# Fitting a minibinder to a Pseudomonas OB domain

An exposed protein surface that mixes greasy side chains, charges and free backbone groups poses an awkward chemical problem. A binder has to cover the nonpolar parts while compensating each polar group for the water it displaces. Here that surface belongs to a transport-associated OB type 2 domain-containing protein from Pseudomonas, and its partner is a 70-residue minibinder.

Target sequence: MNFIPLRTQVRDGQCFGLLDSGQARCELPLGAAAELEGRELILGVRPEQIQLAGAAAALPSLRAEVEVVEPTGPDTLVFVSLNQTKVCCRLAPDAAPQAGSSLELQFDPARVLLFDAASGERLRPGKRQATEGKVAQLKRG

Starting binder: GRLSEREEEALAEFNRIFDEELAAYKRGEKEPDLEEAERVYEEYAKRVKNNPYAQRVLRIAYNLFLEEIQ

Structure prediction before any mutation:
């Protein structure tokens, strides 16, 4: 599990986490700002959940410099920096990027975890849970 | 920036140990040893005892492991 300190921006009641590779930036939609605003956040993401951007993907992505490549046999571990944090990506065993080259990495906002850095509390913000729970319950029937 | 090199290594080692334990458990190869897990957590907590941020990250990682092996 990678744990990455996050900065946030709020637009139209929606909170976005900022990822910065030094070469590029991308934004991860995190959920309703009312649940996240004013918190220092940590992003949790598994190495196997950071993938190379695909032709059909509409997921958030950014270009990052490959700092280290570690072939392990069953997979290839690639290390990049995101938000000045060393981040491990687990790629296919036949992936052979060179250190010093760049990769386009993508993230699935539904697969990442969020934590409050001060309390350690796991946060599970939802788009429809930003309103009072009574409205959300009426929609569920 | 919030971690010394030594603290970064401690957290990376801890994460690797628990990621490997969790993977073996999920594959059905091993049952989790909770007493050993607690002992490992306490060992690594001592290694970052002077850094509240590192202590927080360590606790988050440990609690996540406990949650996943439920």
């Amino acid at each position: 599990m990678n744990f990455i300190p996050l900065r946030t921006q709020v637009r139209d009641g929606q909170c976005f986490g900022l990822l910065d590779s030094g070469q590029a930036r991308c934004e991860l939609p995190l959920g309703a700002a009312a649940e996240l605003e004013g918190r220092e956040l940590i992003l949790g993401v598994r190495p196997e959940q950071i993938q190379l951007a695909g032709a059909a993907a509409a997921l958030p992505s950014l270009r990052a410099e490959v700092e280290v490549v570690e072939p392990t046999g069953p997979d290839t571990l690639v290390f990049v920096s995101l938000n000045q944090t060393k981040v491990c990506c687990r790629l296919a065993p036949d992936a052979a990027p060179q250190a010093g080259s760049s990769l386009e990495l993508q993230f699935d906002p539904a697969r990442v975890l969020l934590f409050d850095a001060a309390s350690g509390e796991r946060l599970r913000p939802g788009k429809r849970q930003a309103t009072e729970g009574k409205v959300a319950q009426l929609k569920r029937g | 920036g919030r971690l010394s090199e030594r603290e970064e290594e401690a957290l990376a080692e801890f994460n690797r140990i628990f990621d490997e334990e969790l993977a073996a458990y999920k594959r059905g190869e091993k049952e989790p040893d909770l007493e050993e897990a607690e002992r490992v957590y306490e060992e690594y907590a001592k290694r970052v005892k002077n850094n509240p941020y590192a202590q927080r990250v360590l606790r988050i990682a440990y609690n996540l492991f406990l949650e996943e092996i439920q």

Every structure and binding outcome below is a computed prediction, with nothing measured at the bench.

At the start, the binder's third helix lays V57, I60 and A61 against target F3, while its E68 pairs with target R46. From the first helix, N15 also touches target F3, and D19 hydrogen-bonds to the backbone of target M1. Each candidate makes one or more swaps in the best binder so far, called the reference.

## The first helix and the target backbone

The E8N variant is a keeper, predicted to bind far better. Binder E8 has no steady partner, whereas asparagine hydrogen-bonds to the backbone of target Q84 and K86 and rests against T85 and K86. Its shorter, neutral amide can both donate and accept hydrogen bonds, which probably suits this stretch. Binder G1, E9 and A12 pick up contacts too, and this candidate becomes the reference.

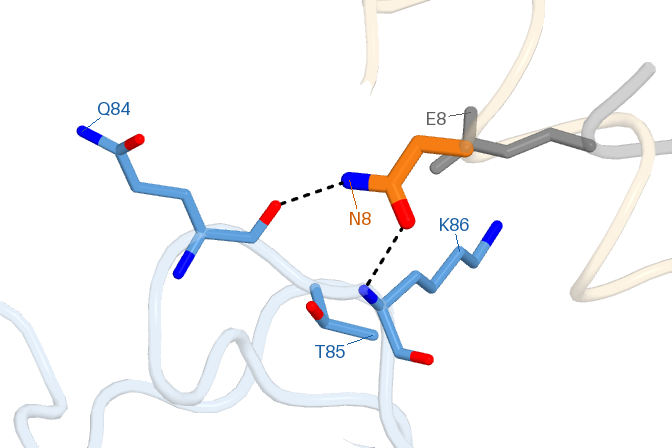
E8N beside target Q84, T85 and K86, with the old side chain gray, the new one orange and target residues blue. Dashes in these pictures mark polar contacts in a single prediction; the discussion ignores those that don't recur across predictions.

## The third helix and the aromatic patch

If R2Y, R56I, I60W and L64W are made, the binder is expected to bind far worse. Both tryptophans find contacts, but position 64 leaves target F3 and F115 for M1, R46 and L113. Binder E68 loses its salt bridge to target R46, and I56 cannot keep the hydrogen bond to target A118. The big rings may shift the helix, though no single swap can be blamed.

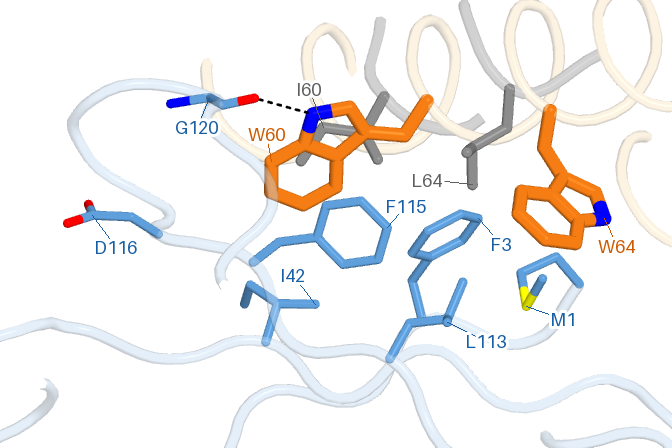
I60W and L64W among target M1, F3, I42, L113 and F115.

For R2V, R56K, I60Y and A61I together, the binding prediction is a large loss relative to the reference. No reliable bound arrangement emerges, so there are no new contacts to read. Binder I60 and A61 both sit against target F3 in the reference, and enlarging both may crowd it.

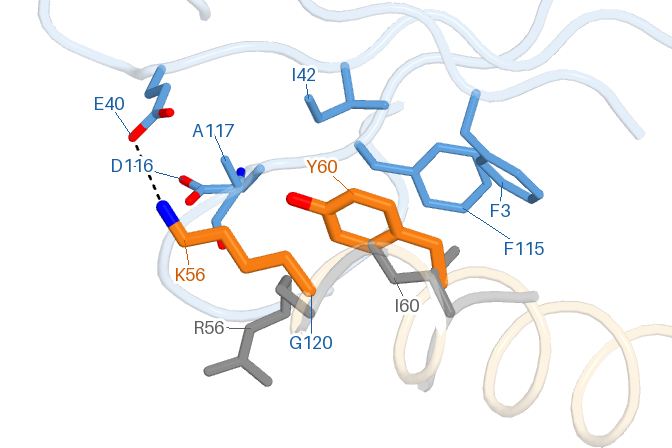
I60Y and R56K with target F3, I42, F115 and A117.

## The binder's N-terminus and the target's loops

When G1Q is introduced into the reference, predicted binding is essentially unchanged. Glycine's backbone hydrogen bond to target Q84 gives way to glutamine packing on the same residue. That looks like an even trade, and G1 stays.

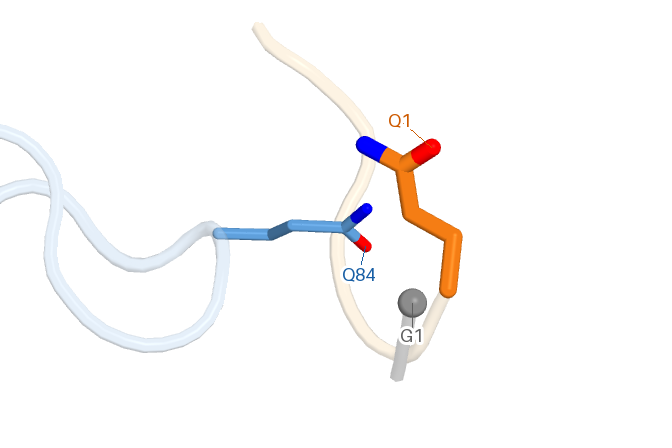
G1Q next to target Q84.

Carrying Y53F, R56T, A61G and N63R, the binder is predicted to attach more firmly. F53 keeps tyrosine's contacts with target P5 and I42 and adds A117. T56 hydrogen-bonds to the backbone of target A117, where arginine reached A118. Position 63, previously idle, now bonds to the backbone of target G120, while G61 only grazes target F3. A closer fit along this loop may explain the gain, but the credit belongs to the set. All four swaps enter the reference.

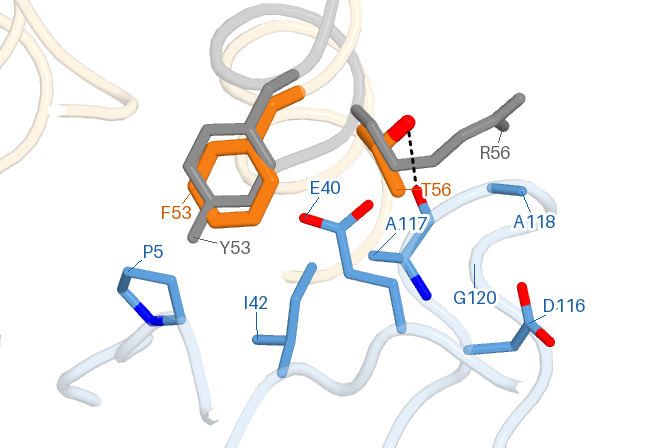
R56T and Y53F near target P5, I42, A117 and A118.

The G1Q, A24V, T56Q and L64V variant brings no predicted gain and no loss, so it is set aside. Q56 bonds to the backbone of target A118 as well as A117, while Q1 gives up the bond to target Q84. Position 24 still has no steady contact. V64 retains leucine's contacts with target M1, F3 and F115, suggesting that a smaller aliphatic side chain can serve.

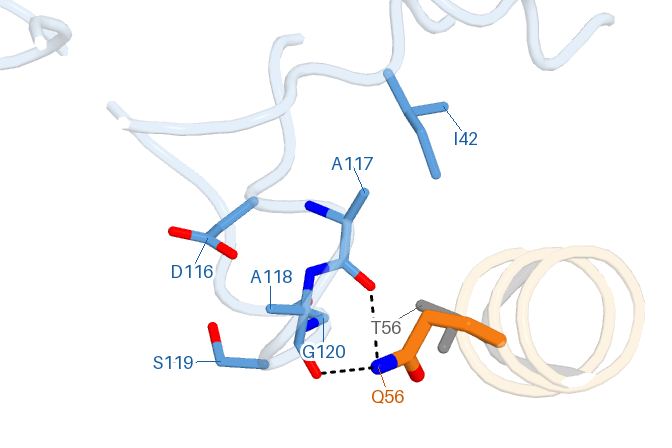
T56Q along the target stretch from D116 to G120.

## Around target F3 and M1

If F53R, I60L, G61Y and L64Y are made, modelled binding becomes far worse. R53 pairs with target E40 but abandons I42 and A117, and binder R2 loses its own bridge to that glutamate. L60, Y61 and Y64 all touch target F3, yet binder G1 and N8 each lose a hydrogen bond. Extra bulk on the third helix may be unsettling the first.

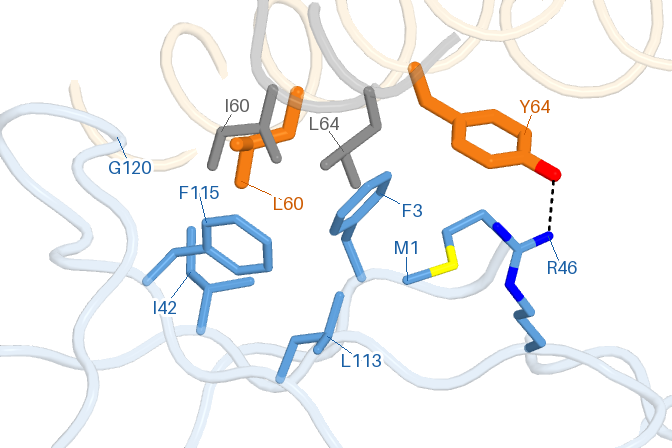
I60L and L64Y with target M1, F3, R46 and F115.

For A12V, D19H, F53Y and L64H, the computed result is a large loss of binding against the reference. H19 trades the backbone of target M1 for P47 and E48, and the more polar H64 keeps target M1 but leaves F3 and F115. Binder Y53 and T56 both let go of target A117. V12 adds a contact with target F79, apparently too little to compensate.

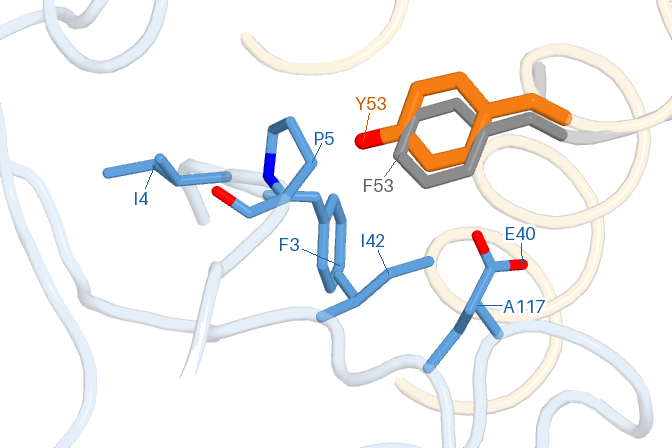
F53Y beside target P5, I42 and A117.

## Packing on target K86 and F115

When A12D is introduced, predicted binding is greatly weakened. Alanine simply rests on target K86, and aspartate adds a salt bridge to it. However, binder E9 loses its own bridge to that lysine, N8 loses its bond to the lysine's backbone, and N15 loses its bond to target M1. The new charge seems to compete for a partner that is already well served.

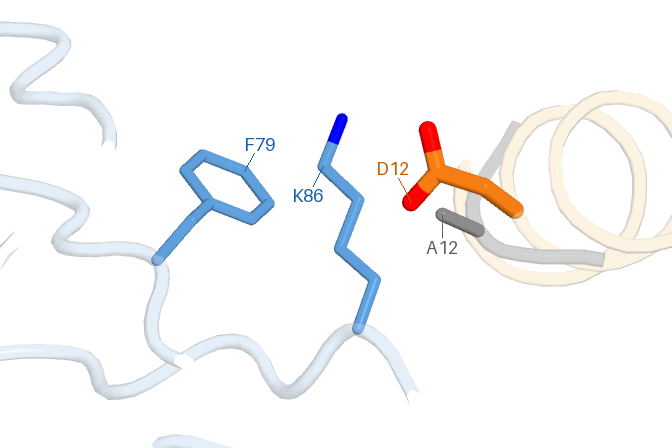
A12D near target F79 and K86.

Carrying I60S, the binder is expected to attach far less firmly. Isoleucine covers target F3, F115 and G120. Serine still touches target F115 and bonds to the G120 backbone, but it loses F3. Binder R63 also loses its hydrogen bond, and L64 slips off both aromatic rings. This lone swap suggests that nonpolar bulk at 60 supports its neighbours too.

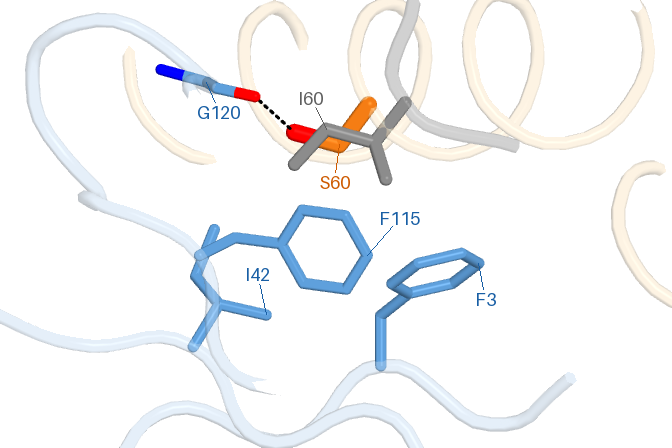
I60S facing target F3, I42, F115 and G120.

The L3K, E9M, A12V and L64R variant is one to drop, with far worse predicted binding. M9 touches target K86 but cannot form glutamate's salt bridge, and charged R64 leaves target F3 and F115, keeping only M1. K3 loses a faint contact with target T85, while V12 again reaches target F79. Lost charge pairing and lost nonpolar cover may both contribute.

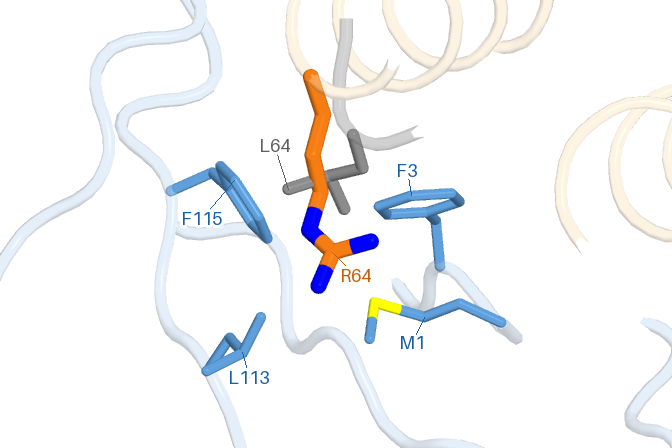
L64R with target M1, F3, L113 and F115.

## Charged positions in and around the interface

If D19L is made, the binder is predicted to bind far worse. Aspartate accepts a hydrogen bond from the backbone of target M1, which leucine's side chain cannot do. It merely brushes target P47 and R90, and the bridge from binder E9 to target K86 also disappears. D19 probably helps hold the first helix in position.

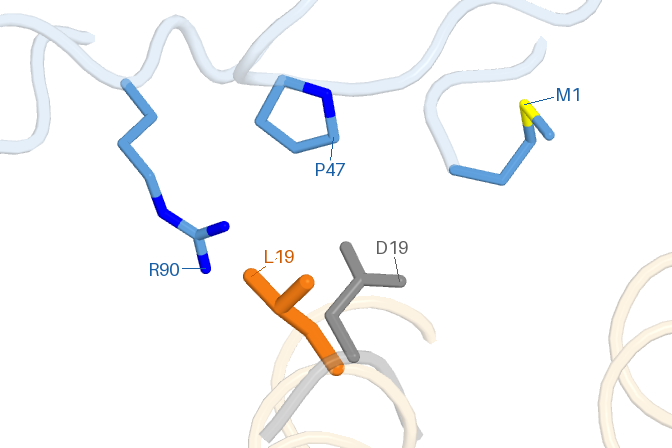
D19L near target M1, P47 and R90.

For K49R, the binding prediction is parity with the reference. Neither side chain makes steady target contact from this binder loop, and the positive charge is conserved. K49 stays.

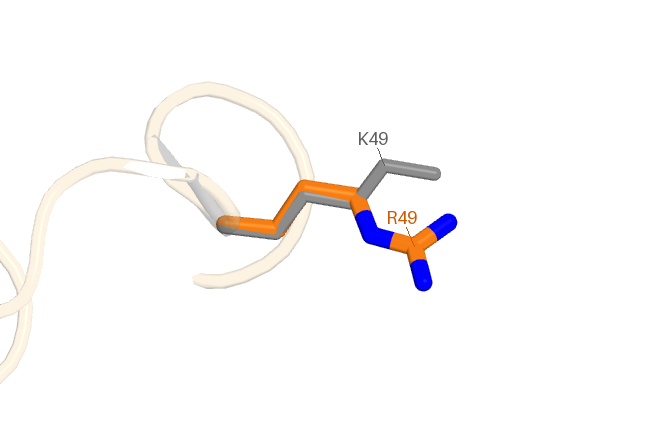
K49R, with no target residue close enough to draw.

When G1R, N8D, R16A and L64V are introduced, computed binding falls sharply. D8 keeps the backbone bond to target K86 but loses the one to Q84, perhaps because aspartate lacks the amide's donor. R1 also loses target Q84, and A16 removes a salt bridge to target E70. V64 loses target F3 here, but its presence in an earlier neutral candidate points suspicion toward the other swaps.

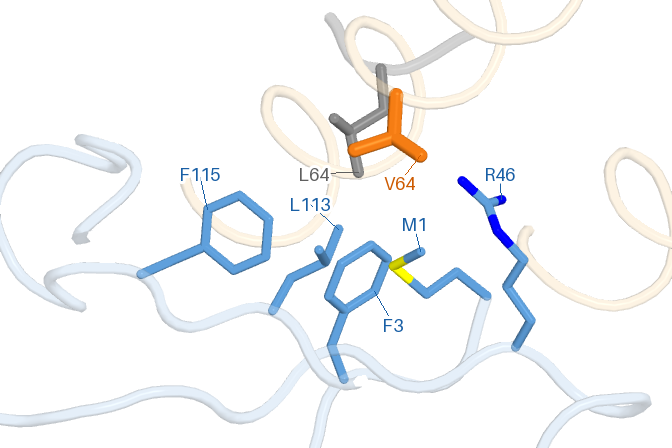
L64V among target M1, F3, R46, L113 and F115.

Carrying R47K, the binder is expected to attach just as firmly. This second-helix position has no steady target contact with either basic side chain, and the reference keeps R47.

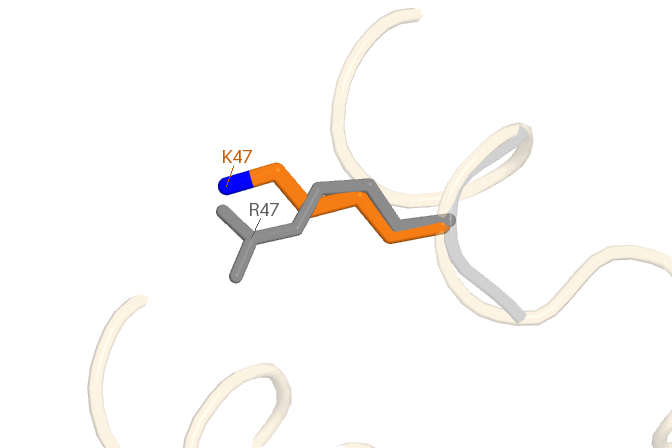
R47K, with no target residue within drawing distance.

## The third helix against the target loop

The L3H, T56E, I60F and G61D variant is a discard, predicted to bind far worse. Its placement on the target is too uncertain for contacts to explain the loss. Plausibly, a charge beside target F3 and a rigid ring at binder position 60 are hard to accommodate.

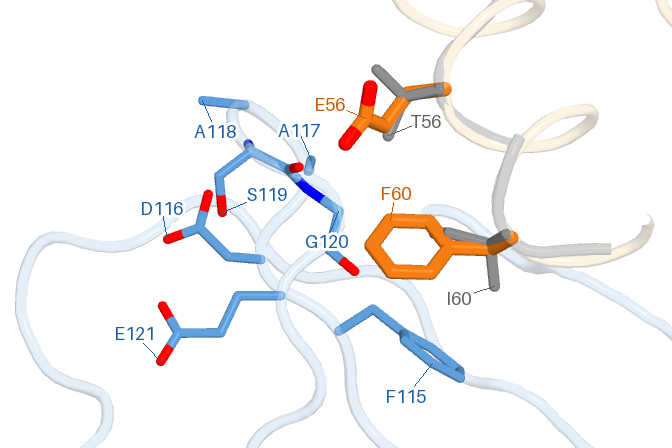
I60F and T56E, laid onto the reference's pose, beside target F115 through E121.

## The whole interface

The best design combines E8N with Y53F, R56T, A61G and N63R. It is predicted to bind far better than the start, with a confidently modelled interface.

Final binder: GRLSERENEALAEFNRIFDEELAAYKRGEKEPDLEEAERVYEEYAKRVKNNPFAQTVLRIGYRLFLEEIQ

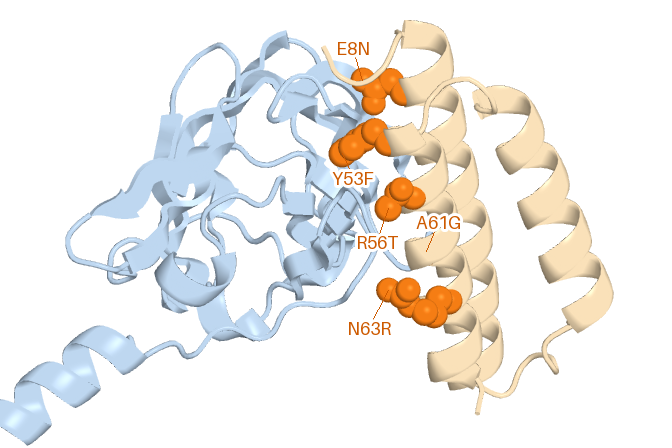
The final complex, with the target pale blue, the binder pale orange and side chains that differ from the start as orange spheres.

The predictions favor an aliphatic centre over target F3 and F115: isoleucine at binder position 60, V57 alongside, and leucine or possibly valine at 64. They also favor a small residue at 61 and phenylalanine at 53 over target P5 and I42, though those positions change only in groups.

Around that centre, they favor polar side chains that reach the target's backbone. The clearest cases are binder N8 at target Q84 and K86, and binder D19 at target M1. T56 and R63 do similar work at target A117 and G120. Binder R2, E9, R16 and E68 pair with target E40, K86, E70 and R46, respectively.

The predictions argue against serine at 60, leucine at 19, a competing acid at 12, and combinations that put rings or charges at 60, 61 or 64. Conservative swaps away from the interface make little predicted difference.